Side-chain swaps in a minibinder for TmoT

The target is the bacterial response regulator protein TmoT.

Target sequence: MTTEATVYLVEDDEAVRDSLQMVLESVGHKVASYSRADSFLEEYSPEMAGCMVLDIRMPGMNGMELQRQLNTRNSILPIIFVTGHGDVPMAVDAMQRGAVDFVQKPYREEELLGKIQQAIAADAENRADLEEKHKIRGKLTELTPRESQVMELMIEGKANKVIAYDLDISQRTVEIHRARVMEKMGVRSLAHLVRMVMAAQDTSN

Starting binder sequence: SMEELIREFEEMLKKRVDQYIAEGKSVDEIIGLIDVIVNFFYRINRGRGMTPEQAQELFDSVKRYLLSKTGN

The two are predicted to dock like this:
């Protein structure tokens, strides 16, 4: 899994594309630029991290069509749209479909750079959160079916006696399963277990 | 410093000019591209102390480089 962020720039105007790329590189960003949306889509992979700067109007596949294609691939790459005058309805639609921001032409270049920095930071945080949830879910799959049943009742706050009755097993067996749950989940307290399980269930996907 | 940032950008822009030459772009096309790129860089950095005079010097320096690489 890569941690290197890239600014993916999709802009058909060579002067604008080169200007953005060179300035972004001068302040330390890694940039990959494309003159066409379909060229980007051909190279797209889920490992692409950072953000995208995407012109709405381009010859061929426009920016809205590219956004739709990326959404069907479950892309989490943040998109900042660049819009022209009269494109406000398209920008609103793009935001409703998950774009993280837009800038309207003529834009202040400083504003765009700030939005890029924010998007990259948000993408890195989001990917770290997803990785954490994935690790927790991996631990959950190591529980036996019985351990999972015990864990669910532990989290509900049920005493060993109640758990034993509910599952038709001895309290001693419940104690063994509780210990195994705590061990496999890597926690030392019920409070920690509850927080960990809640974090894995709290998904925004 | 701003002066260091400008020097680093100048080097990057000269490398890009070499690429434009290799692509077969005309001198006039490349001058136009340098102008757009320098103005973009200036507009981003004027709030951090870059002066119009520094922008002109950057443009002139890269233009001289272009002409030296394509001169007779």
């Amino acid at each position: 899994m890569t941690t290197e962020a890239t600014v993916y720039l999709v802009e058909d105007d060579e002067a604008v594309r080169d200007s953005l790329q060179m300035v972004l590189e001068s302040v330390g960003h890694k940039v990959a630029s494309y003159s066409r949306a379909d060229s980007f889509l051909e190279e797209y992979s889920p490992e692409m991290a950072g953000c995208m700067v995407l012109d709405i109007r381009m010859p061929g596949m426009n920016g809205m069509e590219l956004q739709r294609q990326l959404n069907t691939r479950n892309s989490i790459l943040p998109i900042i749209f660049v819009t022209g005058h009269g494109d406000v309805p398209m920008a609103v639609d793009a935001m409703q479909r998950g774009a993280v921001d837009f800038v309207q032409k003529p834009y202040r270049e400083e504003e765009l750079l700030g939005k890029i920095q924010q998007a990259i930071a948000a993408d890195a945080e989001n990917r770290a959160d997803l990785e954490e949830k994935h690790k927790i879910r991996g631990k959950l799959t190591e529980l036996t079916p019985r351990e999972s049943q015990v864990m669910e009742l532990m989290i509900e706050g049920k005493a060993n006696k109640v758990i034993a009755y509910d599952l038709d097993i001895s309290q001693r067996t419940v104690e063994i399963h509780r210990a195994r749950v705590m061990e496999k989940m890597g926690v030392r307290s019920l409070a920690h277990l509850v927080r960990m399980v809640m974090a894995a269930q709290d998904t925004s996907n | 410093s701003m002066e260091e940032l400008i020097r680093e950008f100048e080097e990057m822009l000269k490398k890009r000019v070499d690429q434009y030459i290799a692509e077969g772009k005309s001198v006039d096309e490349i001058i136009g591209l340098i102008d757009v790129i320098v103005n973009f860089f200036y507009r981003i950095n004027r709030g951090r102390g870059m002066t119009p005079e520094q922008a002109q010097e950057l443009f002139d320096s890269v233009k001289r480089y272009l002409l030296s690489k394509t001169g007779n």

All structures and binding outcomes described here come from computation, not from measurement.

1. What does F9W + K25R do to the starting binder? Predicted affinity falls sharply, and the starting design remains the current lead. In its first helix, F9 rests against the target's M22, V23 and S26, while K25, in a loop, forms a salt bridge with the target's E14. The new design cannot be placed reliably, so its contacts are unknown. Arginine keeps the positive charge, which makes the bulk of tryptophan a plausible culprit, but neither swap is tested alone.

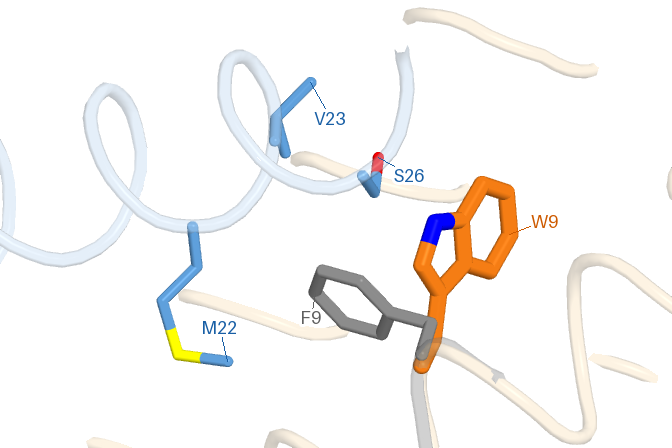
F9W is laid onto the earlier design's pose, with the old side chain gray, the new one orange and target residues M22, V23 and S26 blue. These views use one predicted model apiece and draw its polar contacts as dashes; the description keeps to bonds found in a majority of the models.

2. How does R16I + I44Y compare with the current lead? It is far inferior by the score and is set aside. The binder's R16 pairs with the target's D18 and lies against its M22. On the second binder helix, I44 touches target residues V23, E109 and L113. Isoleucine cannot form the salt bridge, and tyrosine may be too large for position 44, although there is no dependable model of the complex to show this.

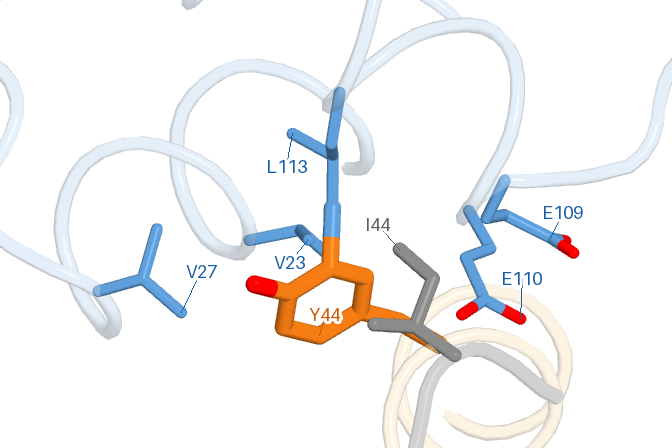
I44Y is shown with target residues V23, V27, E109, E110 and L113.

3. What follows from placing two leucines in the first helix, M12L + R16L? Predicted binding is much weaker, so neither is kept. The binder's M12 lies across the target's M22, E25 and S26, and a shorter, branched leucine may not cover that surface. Leucine at 16 also gives up the charge that pairs with the target's D18. Both explanations are inferences, since the new binding arrangement is uncertain.

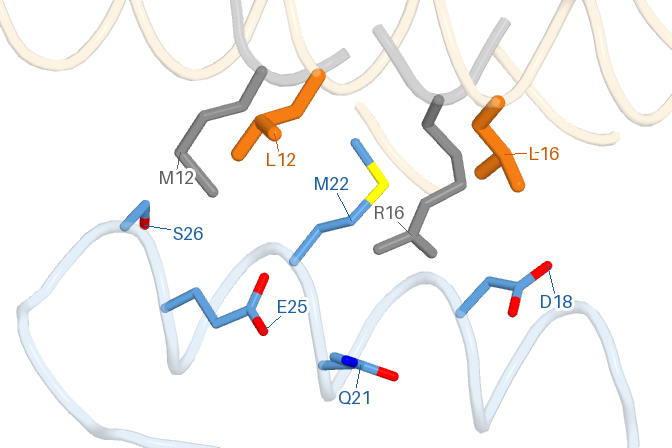
M12L + R16L appears beside target residues D18, Q21, M22, E25 and S26.

4. Which way does Y20I + E23G move predicted affinity? It falls steeply, and the current lead stands. The binder's Y20 touches the target's D18 and hydrogen-bonds to it, while the binder's E23 sits near a like charge, the target's E14. No trustworthy complex emerges after the swaps. Glycine removes the like charge but tends to destabilize helices, and an isoleucine side chain cannot hydrogen-bond, so these costs may outweigh any relief.

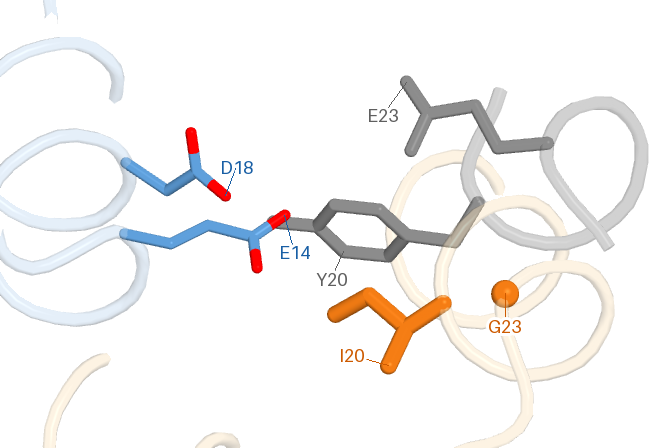
Y20I + E23G is drawn with target residues E14 and D18.

5. How do the two ring side chains of Y20H + I44W fare? The pair is computed to be unfavorable and is dropped. Histidine can hydrogen-bond, but it is shorter than tyrosine and may not reach the target's D18. Tryptophan, like tyrosine before it, may crowd the spot that the binder's I44 fills beside the target's V23 and L113. The placement of this design is too uncertain to check either idea.

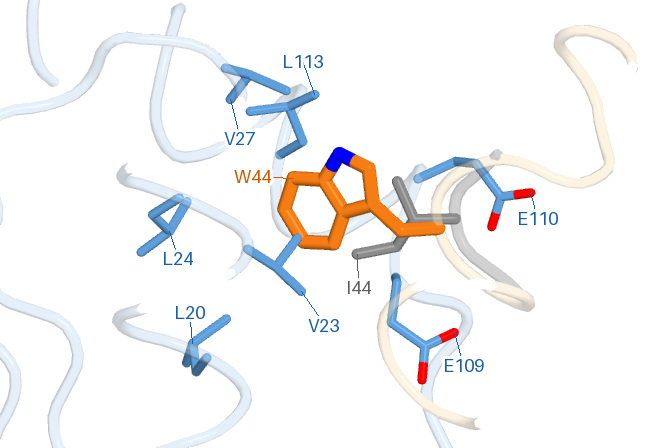
I44W is shown among target residues including V23, V27, E109 and L113.

6. What happens when two arginines change together in R16E + R43H? Predicted binding weakens greatly, and the current lead keeps both arginines. Its R16 forms a salt bridge with the target's D18, and its R43 forms another with the target's E109. Glutamate would face D18 with a like charge, and histidine is mostly neutral. The design finds no clear position on the target, perhaps because of this poorer charge match.

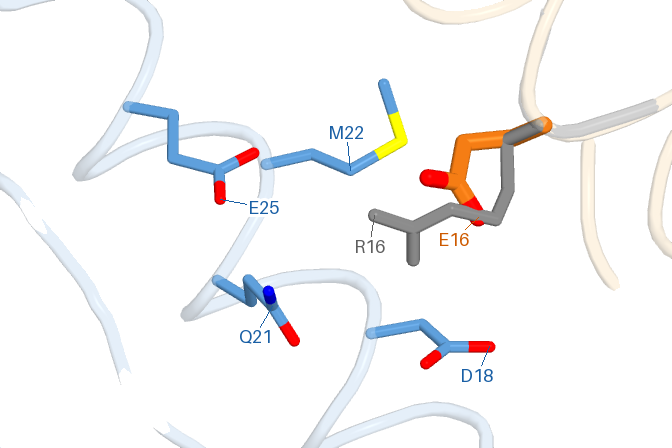
R16E is laid onto the earlier design's pose near target residues D18, Q21, M22 and E25.

7. Where does K25E + R43W rank? By the score it is far inferior to the current lead, and it goes no further. The binder's K25 and R43 pair with the target's E14 and E109, respectively. One swap reverses a charge, and the other replaces a charge with a large neutral ring. The new contacts are unresolved, but losing both attractions to an acidic surface is a reasonable explanation.

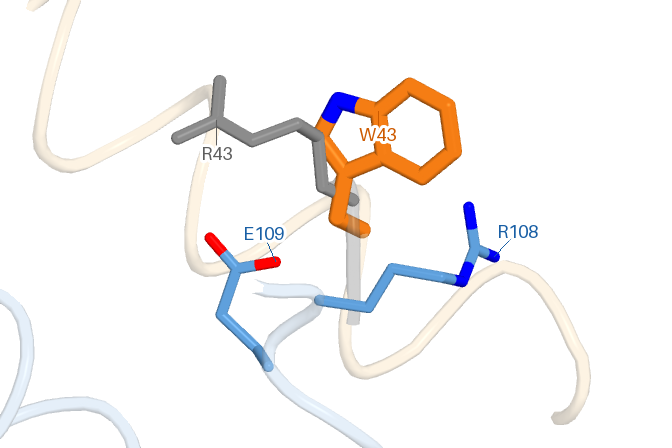
R43W appears with target residues R108 and E109.

8. What is the effect of the aromatic swaps R16F + F40W? They are computed to be strongly unfavorable and are not retained. The binder's F40 nestles against the target's S19, L20, V23 and E109, where tryptophan may be too bulky. Yet phenylalanine at 16 also forfeits the salt bridge to the target's D18, and every design so far without R16 fares badly. With no reliable structure, the role of F40W stays open.

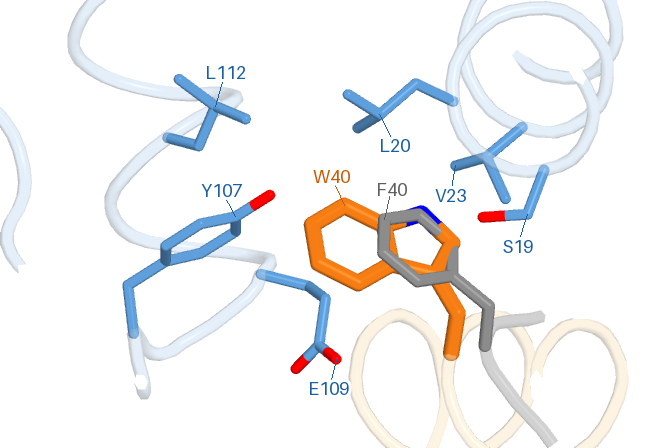
F40W is drawn among target residues including S19, L20, V23 and E109.

9. How does predicted affinity respond to F40N + R43K? It stays about level, and the current lead is unchanged. The binder's N40 touches and hydrogen-bonds to the target's S19 but gives up phenylalanine's other contacts. K43 only grazes the target's E109 and E110, without the salt bridge. Elsewhere, the binder's F9 loses the target's V23, and M12 loses the target's E25 and S26. The new hydrogen bond may offset these losses, and it appears that position 40 need not be aromatic.

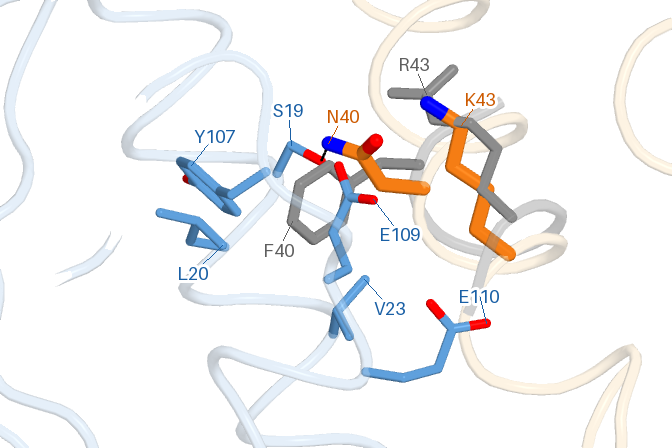
F40N + R43K is shown with target residues S19, L20, V23, Y107, E109 and E110.

10. What comes of F9I + M12Y? A large fall in predicted affinity follows, and both swaps are discarded. The binder's F9 and M12 lie about a helical turn apart and share the target's M22 and S26. Shrinking one while giving the other a rigid ring could spoil their joint fit, though the prediction offers no firm arrangement to inspect.

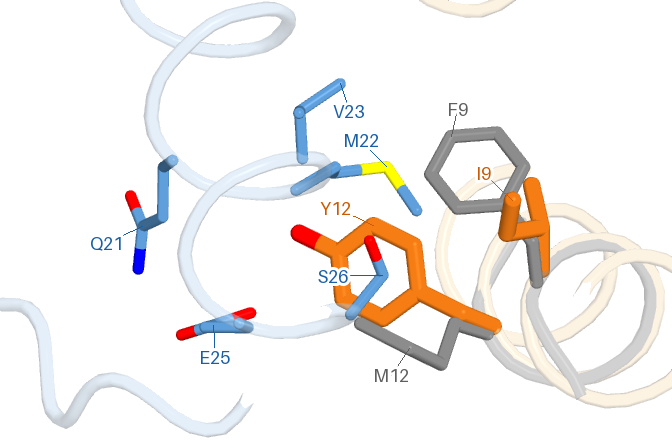
F9I + M12Y is laid onto the earlier design's pose beside target residues Q21, M22, V23, E25 and S26.

11. Is F9L + R43Q favorable or unfavorable? It is computed to be highly unfavorable, so the current lead stays. Leucine is hydrophobic but offers the target's M22, V23 and S26 less surface than phenylalanine. Glutamine is polar but cannot form a salt bridge with the target's E109. No convincing complex is modelled. Design 9 loses that bridge with little net change, which casts some suspicion on F9L without isolating it.

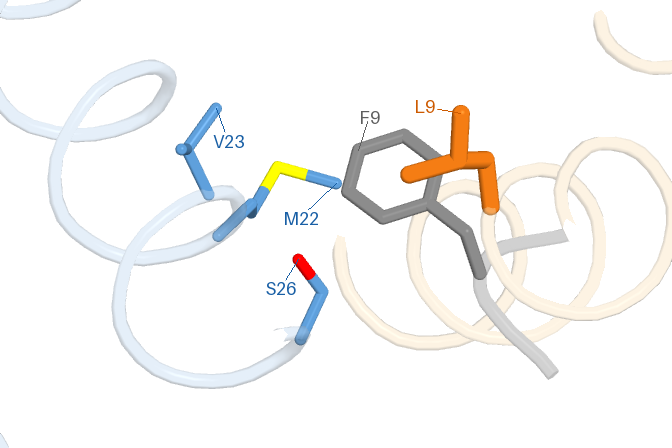
F9L appears against target residues M22, V23 and S26.

12. How does the binder do with two asparagines, K25N + R43N? Predicted binding is weaker, and the swaps are left behind. Short, neutral side chains replace the long, positive ones that reach the target's E14 and E109, and the binder's position becomes uncertain. The setback is milder than in design 7, possibly because no charge is reversed, although the two designs also differ at position 43.

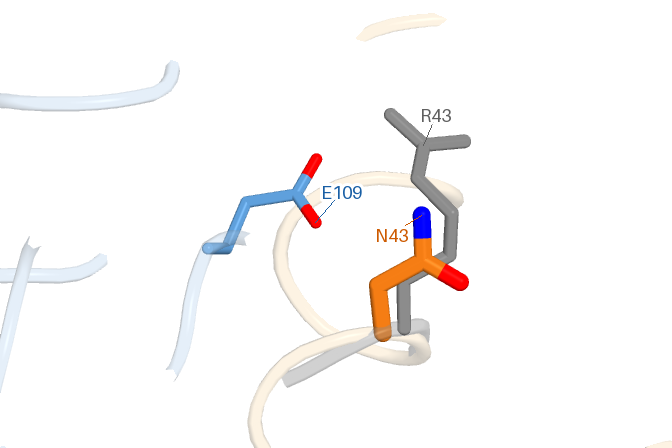
R43N is drawn next to target residue E109.

13. What does L5K + Y20F bring? The design is inferior by the score and does not replace the current lead. The binder's L5 only brushes the target's S26, so it has little contact to lose. Phenylalanine keeps the ring of Y20 but lacks the hydroxyl suited to bonding with the target's D18. That loss may explain the result, but no secure model is available to confirm it.

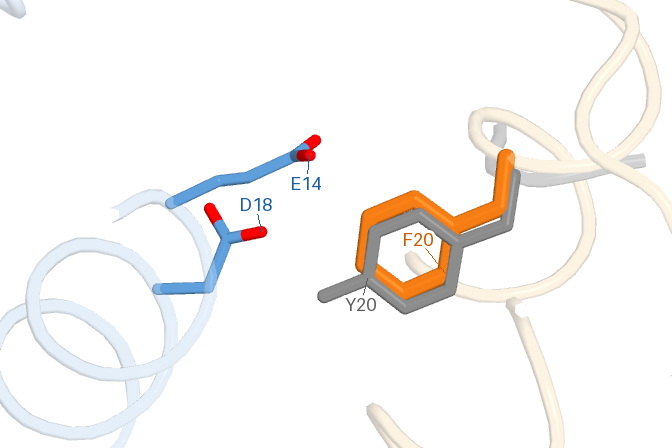
Y20F is shown near target residues E14 and D18.

14. What happens with the alanine pair F9A + R16A? Predicted affinity falls a long way, and neither swap is adopted. Both original side chains lie on the target's M22, and R16 also pairs with the target's D18. A methyl group supplies neither the reach nor the charge, which probably explains why the design has no well-defined place on the target.

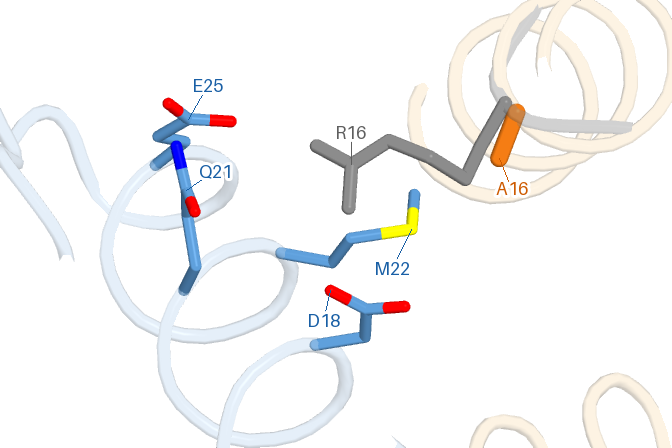
R16A is laid onto the earlier design's pose with target residues D18, Q21, M22 and E25.

15. How does F9D + R43K measure up? Its predicted binding is far weaker, leaving the current lead in place. Aspartate would put a negative charge against the target's nonpolar M22 and V23, where shedding water is costly. The new contacts cannot be read reliably. Because R43K also occurs in the roughly neutral design 9, F9D is the likelier cause.

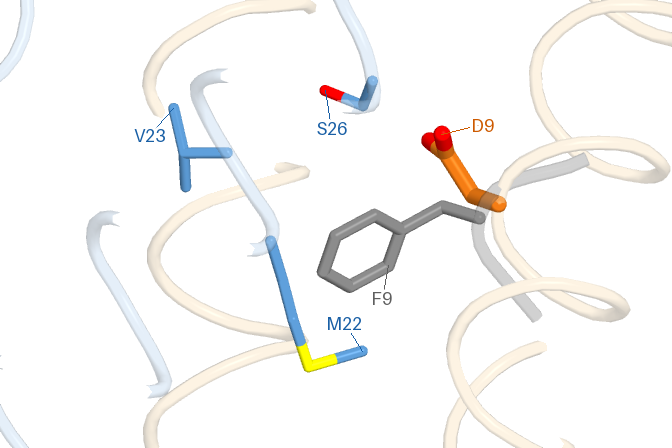
F9D appears beside target residues M22, V23 and S26.

16. What is the result of L5K + V36A? Predicted affinity rises, and this design becomes the current lead, carrying both swaps forward. The binder's K5 makes no lasting target contact, where leucine had only a faint one. On the second helix, V36 rests on the target's A15, whereas A36 just skims A15 and S19. These contacts do not explain the gain. Alanine favors helices and lysine suits an exposed position, so either might help indirectly.

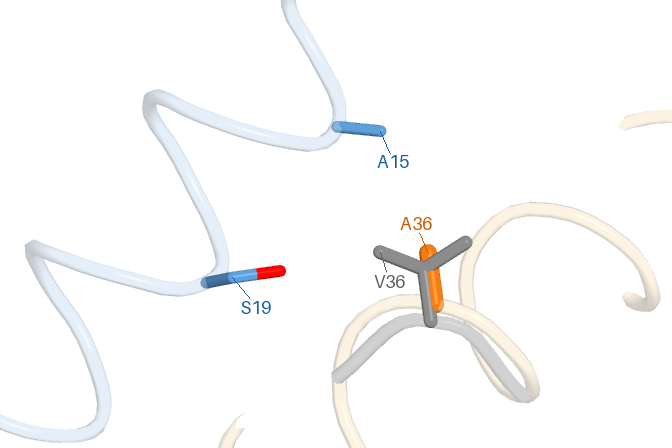
V36A is drawn with target residues A15 and S19.

17. What does adding E23Q + F40M to the current lead do? Predicted binding becomes much stronger, and both swaps are kept. The binder's Q23 lightly touches the target's E14, and the like-charge pairing is gone. M40 meets the same target residues as phenylalanine: S19, L20, V23 and E109. The binder's I37 gains a backbone hydrogen bond with the target's S19, while its F9 and F41 lose contact with the target's V23. Reduced repulsion and a more adaptable side chain at 40 may both contribute, but their effects cannot be separated.

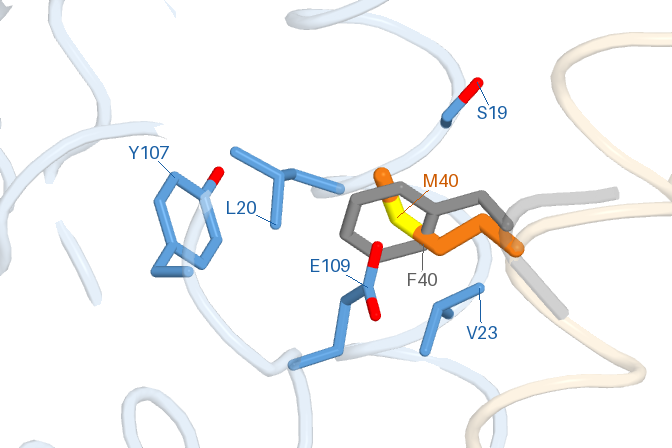
F40M is shown among target residues S19, L20, V23, Y107 and E109.

The best design overall is design 17, which differs from the start by L5K + E23Q + V36A + F40M. It is far superior to the start by the score, and its interface is modelled with confidence.

Final binder sequence: SMEEKIREFEEMLKKRVDQYIAQGKSVDEIIGLIDAIVNMFYRINRGRGMTPEQAQELFDSVKRYLLSKTGN

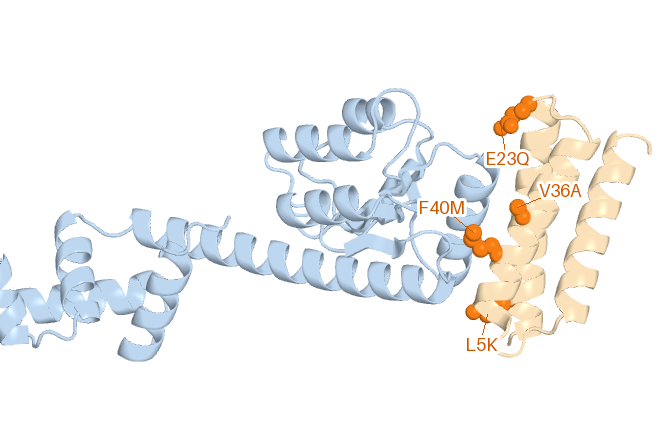
The whole final complex is shown with the target pale blue, the binder pale orange and the side chains that differ from the start as orange spheres.

The predictions favor a binder that covers the target's helical surface around M22 and V23 with nonpolar side chains and meets the nearby acids with positive or hydrogen-bonding ones. On the binder's first helix, F9, M12 and L13 gather on the target's M22. On the second, L33, I37, M40 and I44 extend the contact from the target's A15 to its L113. Binder residues R16 and Y20 engage the target's D18, while K25 and R43 pair with the target's E14 and E109.

The predictions also favor neutral glutamine at binder position 23 together with flexible methionine at 40, and small alanine at 36 together with lysine at 5. They disfavor designs that replace F9, M12, R16, Y20 or K25, put large rings at 44, or point acidic side chains at the target's acids. Position 43 tolerates lysine in one setting. Every swap is made as part of a pair, so these preferences are firmer for the combinations than for any single residue.